The binder covered a largely nonpolar surface of a DUF2441 domain-containing protein from Enterobacterales. One of its strands paired with a target strand, while its helix and the rest of its sheet lay against neighbouring strands and loops.

Target sequence: MNGGDDNGEGKALLIGLVFELVRRSHFPEKPSRYQSLFACEQLNEVKQFRALLAKERGDENILTAPIYEVLSWEPVHRGDMNLLNGNCPVLELYHRAHLYWSGEPAPVKKGKEEEKPFWELLIPLPVVFGHRVPEPMEPSSA

Starting binder, a 79-residue minibinder: MTEEVEIEAYEDEEGYYAKLVIRDEDGNKYVVEMRTGPEDMEPIGYYLVPDPEELLDIFIENLERLGIEYEKKVKREEE

This is the structural model for those sequences.
Amino acid sequence: MNGGDDNGEGKALLIGLVFELVRRSHFPEKPSRYQSLFACEQLNEVKQFRALLAKERGDENILTAPIYEVLSWEPVHRGDMNLLNGNCPVLELYHRAHLYWSGEPAPVKKGKEEEKPFWELLIPLPVVFGHRVPEPMEPSSA
Amino acid sequence: MTEEVEIEAYEDEEGYYAKLVIRDEDGNKYVVEMRTGPEDMEPIGYYLVPDPEELLDIFIENLERLGIEYEKKVKREEE
């Protein structure tokens, strides 16, 4: 699975490796990002993610991509996607990995106190798929 | 080529189960059924499906991790 690695292949790989190494070393009870489904806890969050993804890929068809409910028996991890940004020195990336696996939000920069965490759920496979979320605001999605 | 992939979810007395529905470009319809999860599960999150083929890959990996010996019960339906 390859959630959110469109920021350049080298940076996405580096982020993935650093985060997994930190997880294995310090948070072995947390699910691996390589063996998990990425989801959002709340409907408004996944709609925000859909808009971001459409913009990042330049693909307006993503704006109408379906959203499904997900169910699971297993413990999940809730992490701040803002920490997955590799525009930082490598040692800072290591620190961000620790914050992510601790469930801490990305630090708020001075002058940007309005920035909110952007939470994702890592849901270890296997999962149960639920119903497709009905979306009444898309009349042209025939 | 796969033109359309959907998951249809159902609830009965034994819990949830799902059908993965695949339609190819020739109009053939394939249905894969699996049963997972206890009957009382509530949704914990929302998953975005940006690419239908990713849904199929996850569904297959899901079966493998559950240790379910899946048999592709491919039912050919003309539509």
């Amino acid at each position: 699975m390859n959630g959110g690695d469109d920021n350049g292949e080298g940076k996405a790989l580096l982020i993935g490796l650093v985060f997994e190494l930190v997880r294995r070393s310090h948070f072995p009870e947390k699910p691996s990002r390589y063996q998990s489904l990425f989801a959002c806890e709340q409907l408004n969050e996944v709609k925000q993610f859909r808009a971001l993804l459409a913009k990042e890929r330049g693909d307006e068809n993503i704006l109408t991509a379906p959203i499904y409910e997900v169910l699971s028996w297993e413990p999940v991890h809730r992490g701040d996607m803002n920490l997955l940004n590799g525009n930082c020195p490598v040692l800072e990336l290591y620190h961000r990995a620790h914050l992510y696996w601790s469930g801490e939000p990305a630090p708020v920069k001075k002058g940007k106190e309005e920035e909110k965490p952007f939470w994702e759920l890592l849901i270890p496979l296997p999962v149960v798929f639920g119903h497709r979320v009905p979306e009444p605001m898309e009349p042209s999605s025939a | 080529m796969t033109e359309e992939v959907e998951i249809e979810a159902y609830e009965d007395e034994e819990g949830y189960y799902a059908k993965l529905v695949i339609r190819d470009e020739d109009g053939n319809k394939y249905v894969v059924e699996m049963r997972t999860g206890p009957e009382d599960m509530e949704p914990i999150g929302y998953y975005l499906v940006p690419d239908p083929e990713e849904l199929l890959d996850i569904f297959i990996e899901n079966l493998e991790r559950l240790g379910i010996e899946y048999e592709k019960k491919v039912k050919r339906e003309e539509e």

All structures and outcomes here were computed by a prediction model, and none was measured. Each mutant was compared with the parent, the best design up to that point. Changes always refer to binder residues.

## Mutant 1: positions 41, 46 and 62

Changing Met41 to Ile, Tyr46 to Met and Asn62 to Met was predicted to diminish binding. In the parent, loop residue Met41 touched target Leu71, Ser72 and Trp73. Tyr46, on the pairing strand, lay among target Leu43, Val46 and Ile67, and Asn62, on the helix, hydrogen-bonded to the backbone of target Val127. The mutant could not be placed reliably, so the damaging change remained unidentified.

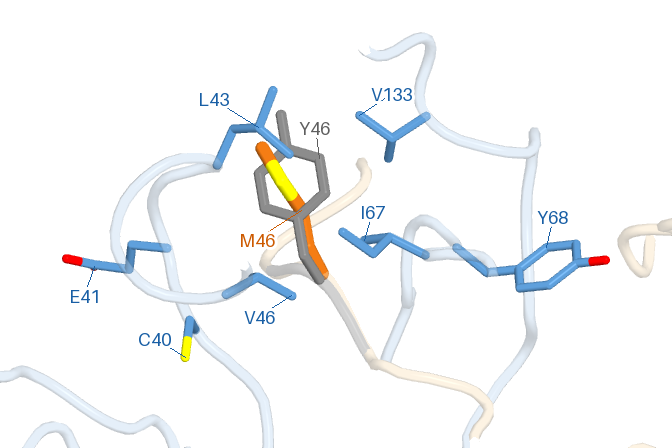
Tyr46 to Met near target Leu43, Val46 and Ile67, with the old side chain gray, the new one orange and target residues blue. Throughout, dashed lines are the polar contacts of just the one model drawn; some don't hold up in repeat predictions, and the text doesn't count them.

## Mutant 2: position 42

Glu42 to Phe, on the pairing strand, diminished predicted binding. The glutamate had only grazed target Leu71, and the model found no convincing arrangement for the mutant. So slight a contact did not explain the loss.

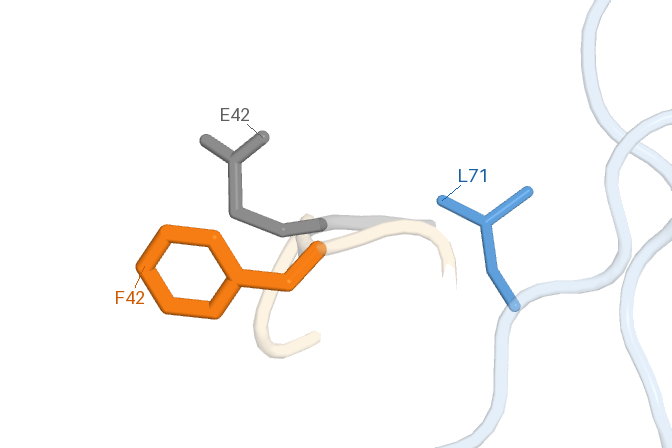
Glu42 to Phe beside target Leu71.

## Mutant 3: positions 16, 46 and 65

Tyr16 to Leu, Tyr46 to Met and Arg65 to Phe were together predicted to diminish binding. Tyr16, on the second strand, had covered target Leu71 and Val128, while Arg65, on the helix, had lain against target Gln35, Leu125 and Pro126. No dependable complex emerged. Sharing Met46 with the first mutant cast suspicion on the loss of that ring, without proving it responsible.

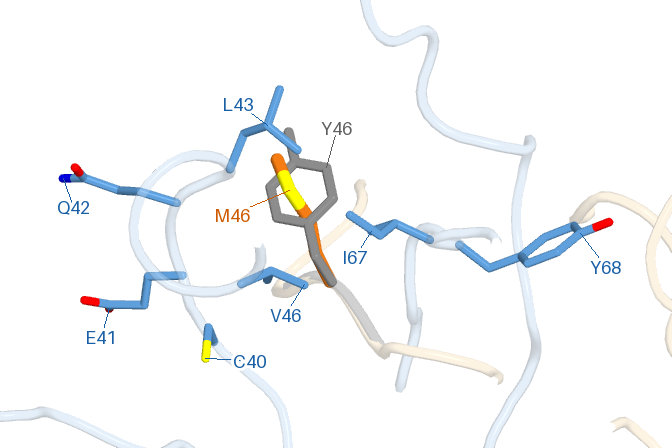
Tyr46 to Met among target Cys40, Gln42, Leu43, Val46 and Ile67.

## Mutant 4: position 62

With Asn62 to Ile alone, binding was predicted to diminish. The mutant's placement was uncertain, but an isoleucine side chain cannot replace the amide's hydrogen bond to target Val127. That bond, or the shape of asparagine, probably mattered.

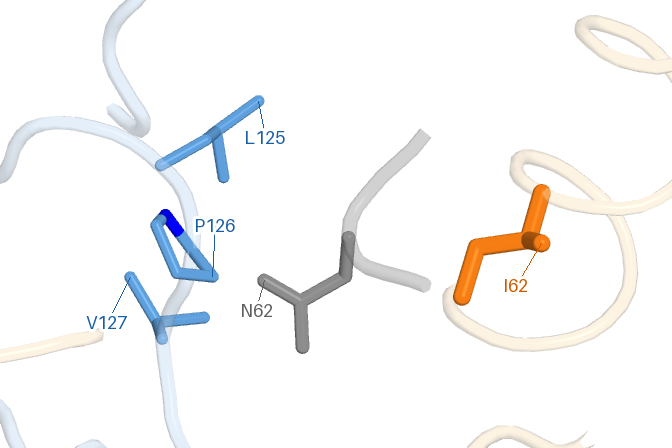
Asn62 to Ile, overlaid on the parent's pose, near target Leu125, Pro126 and Val127.

## Mutant 5: position 18

Ala18 to Asn, on the second strand, was predicted to boost binding. Alanine had made no lasting contact, whereas asparagine rested on target Phe129 and hydrogen-bonded to its backbone. Satisfying an exposed backbone group plausibly outweighed the contact that binder Phe59 lost with the same residue. This mutant became the parent.

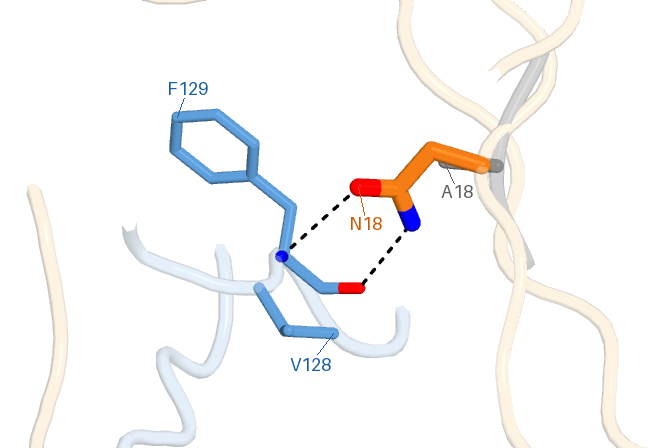
Ala18 to Asn beside target Val128 and Phe129.

## Mutant 6: positions 21, 36 and 47

Predicted binding was boosted by Val21 to Ile, Thr36 to Val and Tyr47 to Met, and all three were kept. Position 21, on the second strand, stayed clear of the target. Val36, on the third, offered target Val128 a wholly nonpolar partner. Met47, on the pairing strand, retained the backbone bond to target Tyr68 and contacts with Leu37 and Phe129, but no longer touched Val70. Better nonpolar fit was possible, though no single change could be credited.

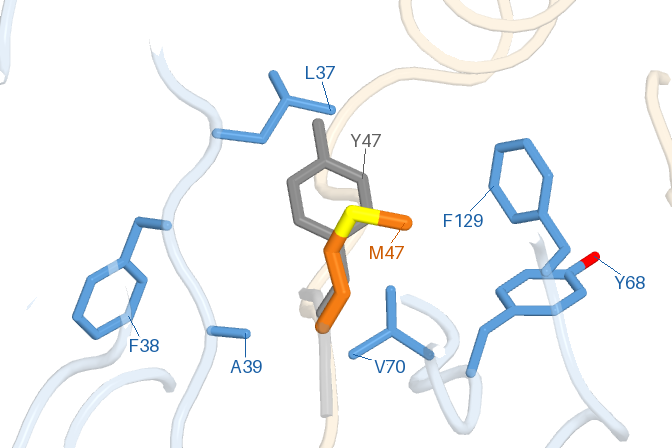
Tyr47 to Met among target Leu37, Tyr68, Val70 and Phe129.

## Mutant 7: positions 18, 42 and 44

Asn18 to Gln, Glu42 to Gln and Ile44 to Leu were predicted to diminish binding sharply. Gln18 preserved the bond to target Phe129, and Gln42 remained peripheral. On the pairing strand, Leu44 kept its backbone bond but traded side-chain contacts with target Val70 and Ile123 for Ser72. Moving the branch point may have loosened the fit, although these shifts hardly explained so large a loss.

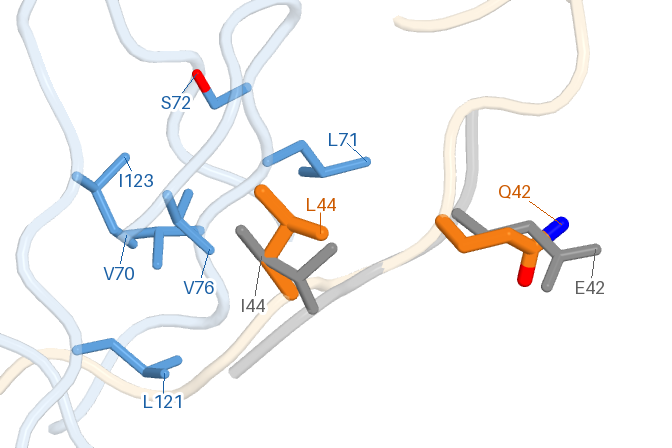
Ile44 to Leu and Glu42 to Gln near target Val70, Leu71, Ser72 and Ile123.

## Mutant 8: positions 7, 44 and 45

Combining Ile7 to Trp, Ile44 to Val and Gly45 to Val greatly diminished predicted binding. On the first strand, the backbone at position 7 lost its hydrogen bond to target Tyr68. Val45 inserted a side chain against target Ala39, Val70 and Leu121, and neighbouring Val44 lost its backbone bond to Val70. Filling the space left by glycine may have disturbed the strand pairing.

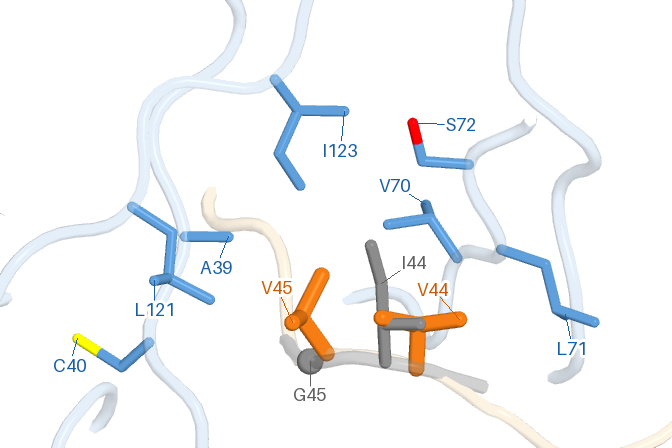
Gly45 to Val and Ile44 to Val near target Ala39, Val70, Leu121 and Ile123.

## Mutant 9: positions 18, 55 and 61

For Asn18 to Tyr, Leu55 to Met and Glu61 to Lys, the prediction was much diminished binding. Tyr18 touched target Val128 and Phe129 but lacked asparagine's hydrogen bond, one possible cause. On the helix, Met55 kept leucine's contacts with target Tyr68 and Phe129, while the charge-reversed Lys61 drew back from target Leu125.

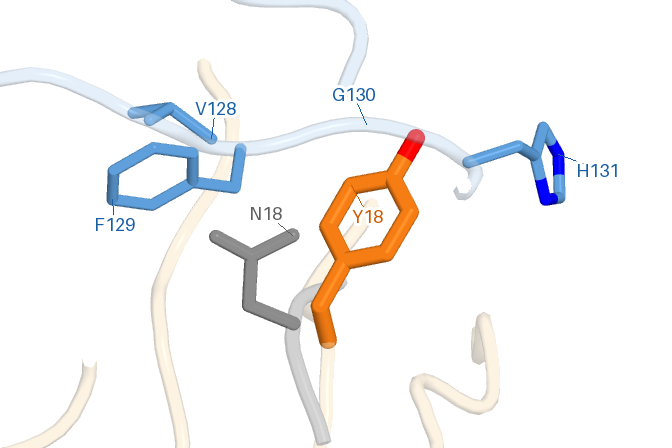
Asn18 to Tyr beside target Val128, Phe129 and Gly130.

## Mutant 10: positions 9, 18 and 58

Ala9 to Arg, Asn18 to Leu and Ile58 to Val were predicted to diminish binding severely. Arg9, on the first strand, gave up target Gly130 and merely brushed His131. Val58, on the helix, still met target Leu37 and Phe129. Leu18 could not bond to the Phe129 backbone, again suggesting that nonpolar contact was a poor substitute, although the other changes may have contributed.

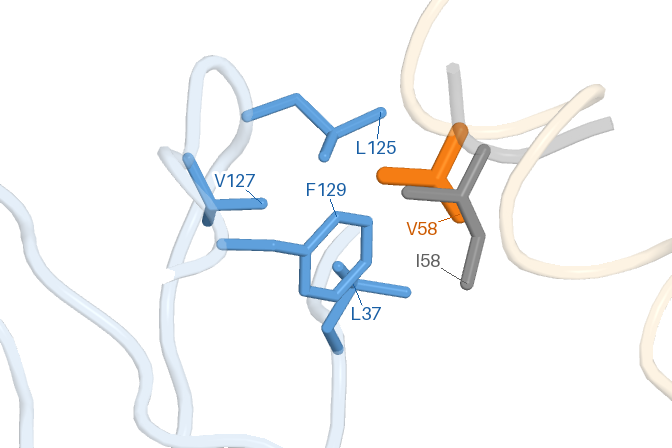
Ile58 to Val near target Leu37 and Phe129.

## Mutant 11: positions 9, 61 and 65

A boost in binding was predicted for Ala9 to Tyr, Glu61 to Val and Arg65 to Met, making this the next parent. Where alanine had touched only target Gly130, Tyr9 also reached Leu71 and Val128, taking over from binder Tyr16. Val61 had little contact with target Leu125, while Met65 lay on Leu125 and Pro126 as arginine had. Either the broad ring or the removal of charges beside nonpolar residues could have helped.

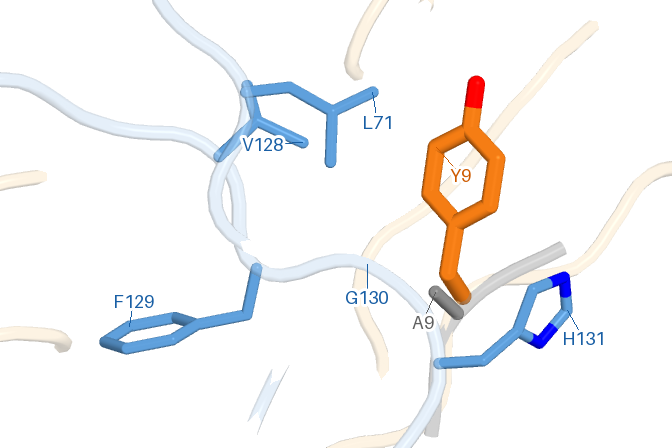
Ala9 to Tyr near target Leu71, Val128 and Gly130.

## Mutant 12: positions 6, 36 and 46

Glu6 to Arg, Val36 to Asn and Tyr46 to His diminished binding in the prediction. Position 6, on the first strand, only skimmed target Tyr68 in either form. Asn36 kept target Val128 but lost Trp73. His46 gained a hydrogen bond to the backbone of target Glu41, yet fell short of Glu69 and Val133. Reduced nonpolar coverage may have outweighed the new bond.

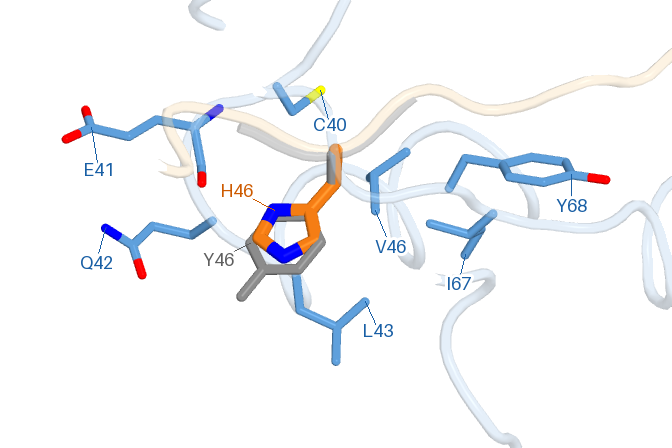
Tyr46 to His among target Glu41, Leu43, Val46 and Ile67.

## Mutant 13: positions 48, 55 and 62

Leu48 to Val, Leu55 to Arg and Asn62 to Gln were predicted to diminish binding substantially. On the pairing strand, Val48 retained target Phe49, Arg50 and Ala65 and added Val46. Gln62 still bonded to target Val127. Arg55, however, left target Tyr68 and Phe129 for Pro66, and binder Val49 lost its backbone bond to that proline. A charge beside the aromatic patch may have unsettled the end of the strand.

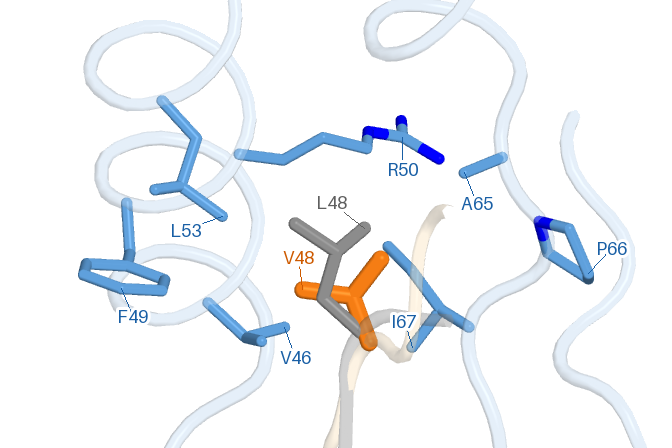
Leu48 to Val near target Val46, Phe49, Arg50 and Ala65.

## Mutant 14: position 42

On its own, Glu42 to Arg was predicted to diminish binding. Arg42 formed a backbone bond with target Ser72, while binder Pro43 and Leu66 lost target Glu69 and Trp73, respectively. These mixed shifts gave no clear explanation. Since phenylalanine had also fared worse, the negative charge may have been useful.

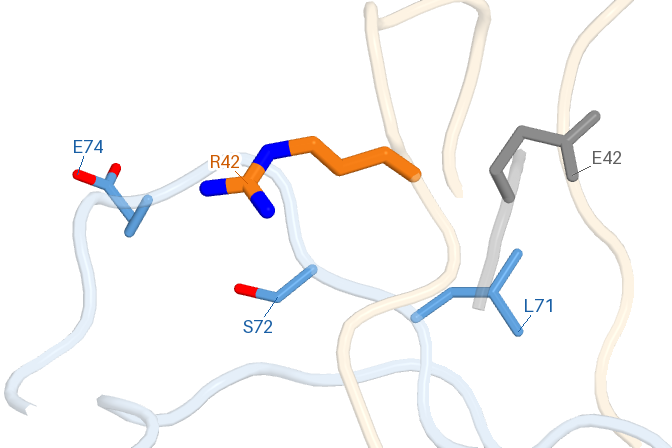
Glu42 to Arg near target Leu71, Ser72 and Glu74.

## Mutant 15: positions 37, 44 and 65

Gly37 to Asp, Ile44 to Val and Met65 to Tyr were predicted to boost binding and were carried forward. Asp37, in a loop, made no persistent contact. Tyr65 covered target Leu125 and Pro126, as methionine had. Val44 kept target Val76 and Ile123, added Ser72 and held its backbone bond to Val70. The source of the gain was unclear, but valine was evidently tolerated here, pointing to the other changes in mutant 8.

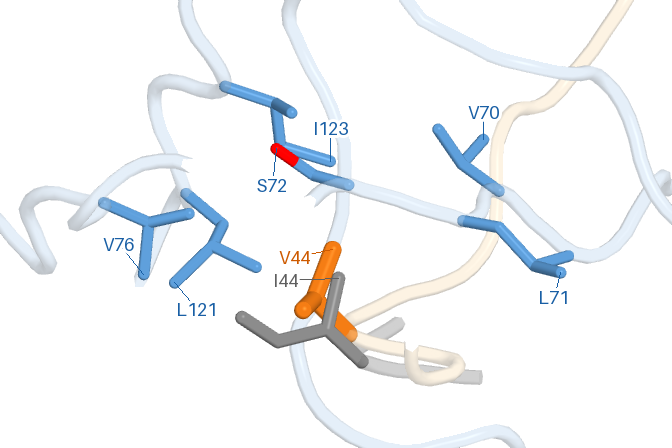
Ile44 to Val among target Val70, Ser72, Val76 and Ile123.

## Mutant 16: position 7

The single change Ile7 to Phe was predicted to diminish binding steeply. The ring still touched target Tyr68 and Phe129, but the backbone bond to Tyr68 disappeared, as it had with tryptophan. Aromatic bulk probably pushed the first strand out of position.

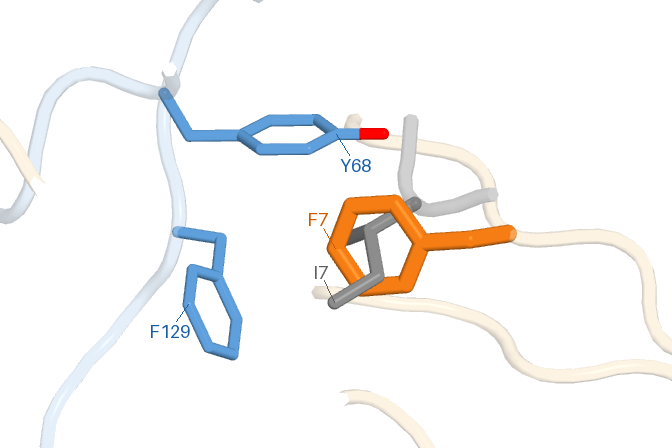
Ile7 to Phe beside target Tyr68 and Phe129.

## Mutant 17: positions 9, 41 and 62

Tyr9 to Ala, Met41 to Ser and Asn62 to Thr left predicted binding greatly diminished. Tyr9 had spanned target Leu71 and Val128 through His131, whereas alanine reached only Gly130. Ser41 scarcely met the target surface around Trp73 that methionine had covered. Thr62 kept the bond to target Val127 but lost its close fit against Val127 and Phe129. The combined loss of coverage was the likely cause.

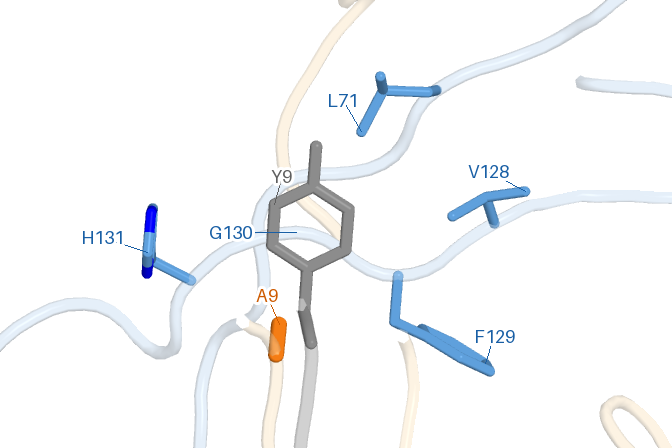
Tyr9 to Ala near target Leu71, Val128, Phe129, Gly130 and His131.

## The design and its target

Mutant 15 was the best design, with a confidently modelled interface and predicted binding far above that of the start.

Final sequence: MTEEVEIEYYEDEEGYYNKLIIRDEDGNKYVVEMRVDPEDMEPVGYMLVPDPEELLDIFIVNLEYLGIEYEKKVKREEE

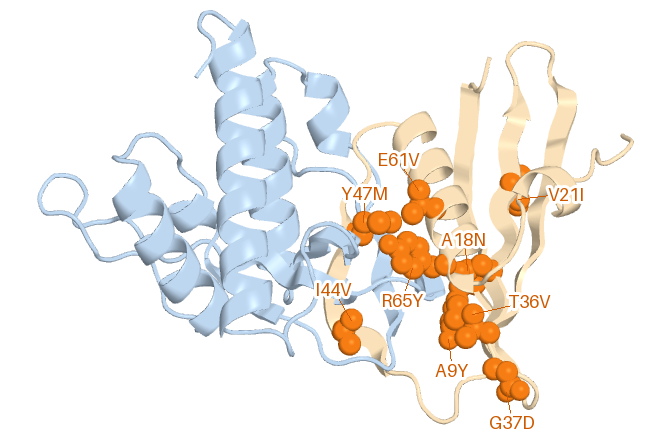
The final complex, with the target pale blue, the binder pale orange and side chains differing from the start as orange spheres.

The predictions favored a binder whose residues 44 to 49 formed backbone bonds with target Cys40, Pro66, Tyr68 and Val70. Along that stretch, the best design had a small branched side chain at 44, glycine at 45, tyrosine at 46 and nonpolar residues at 47 and 48. Around target Leu71, Trp73 and Leu125 to Phe129, it placed rings at binder positions 9, 16 and 65 and aliphatic side chains at 36, 41, 55 and 58, although these preferences came from combined changes.

Single changes gave the firmest guidance. They favored asparagine at 18 and 62, bonding to the backbones of target Phe129 and Val127, along with isoleucine at 7 and glutamate at 42. The predictions argued against aromatic bulk at 7, phenylalanine or arginine at 42 and isoleucine at 62. More tentatively, they disfavored a side chain at 45, a smaller residue at 46, a charge at 55 and trading the amide at 18 for nonpolar contact.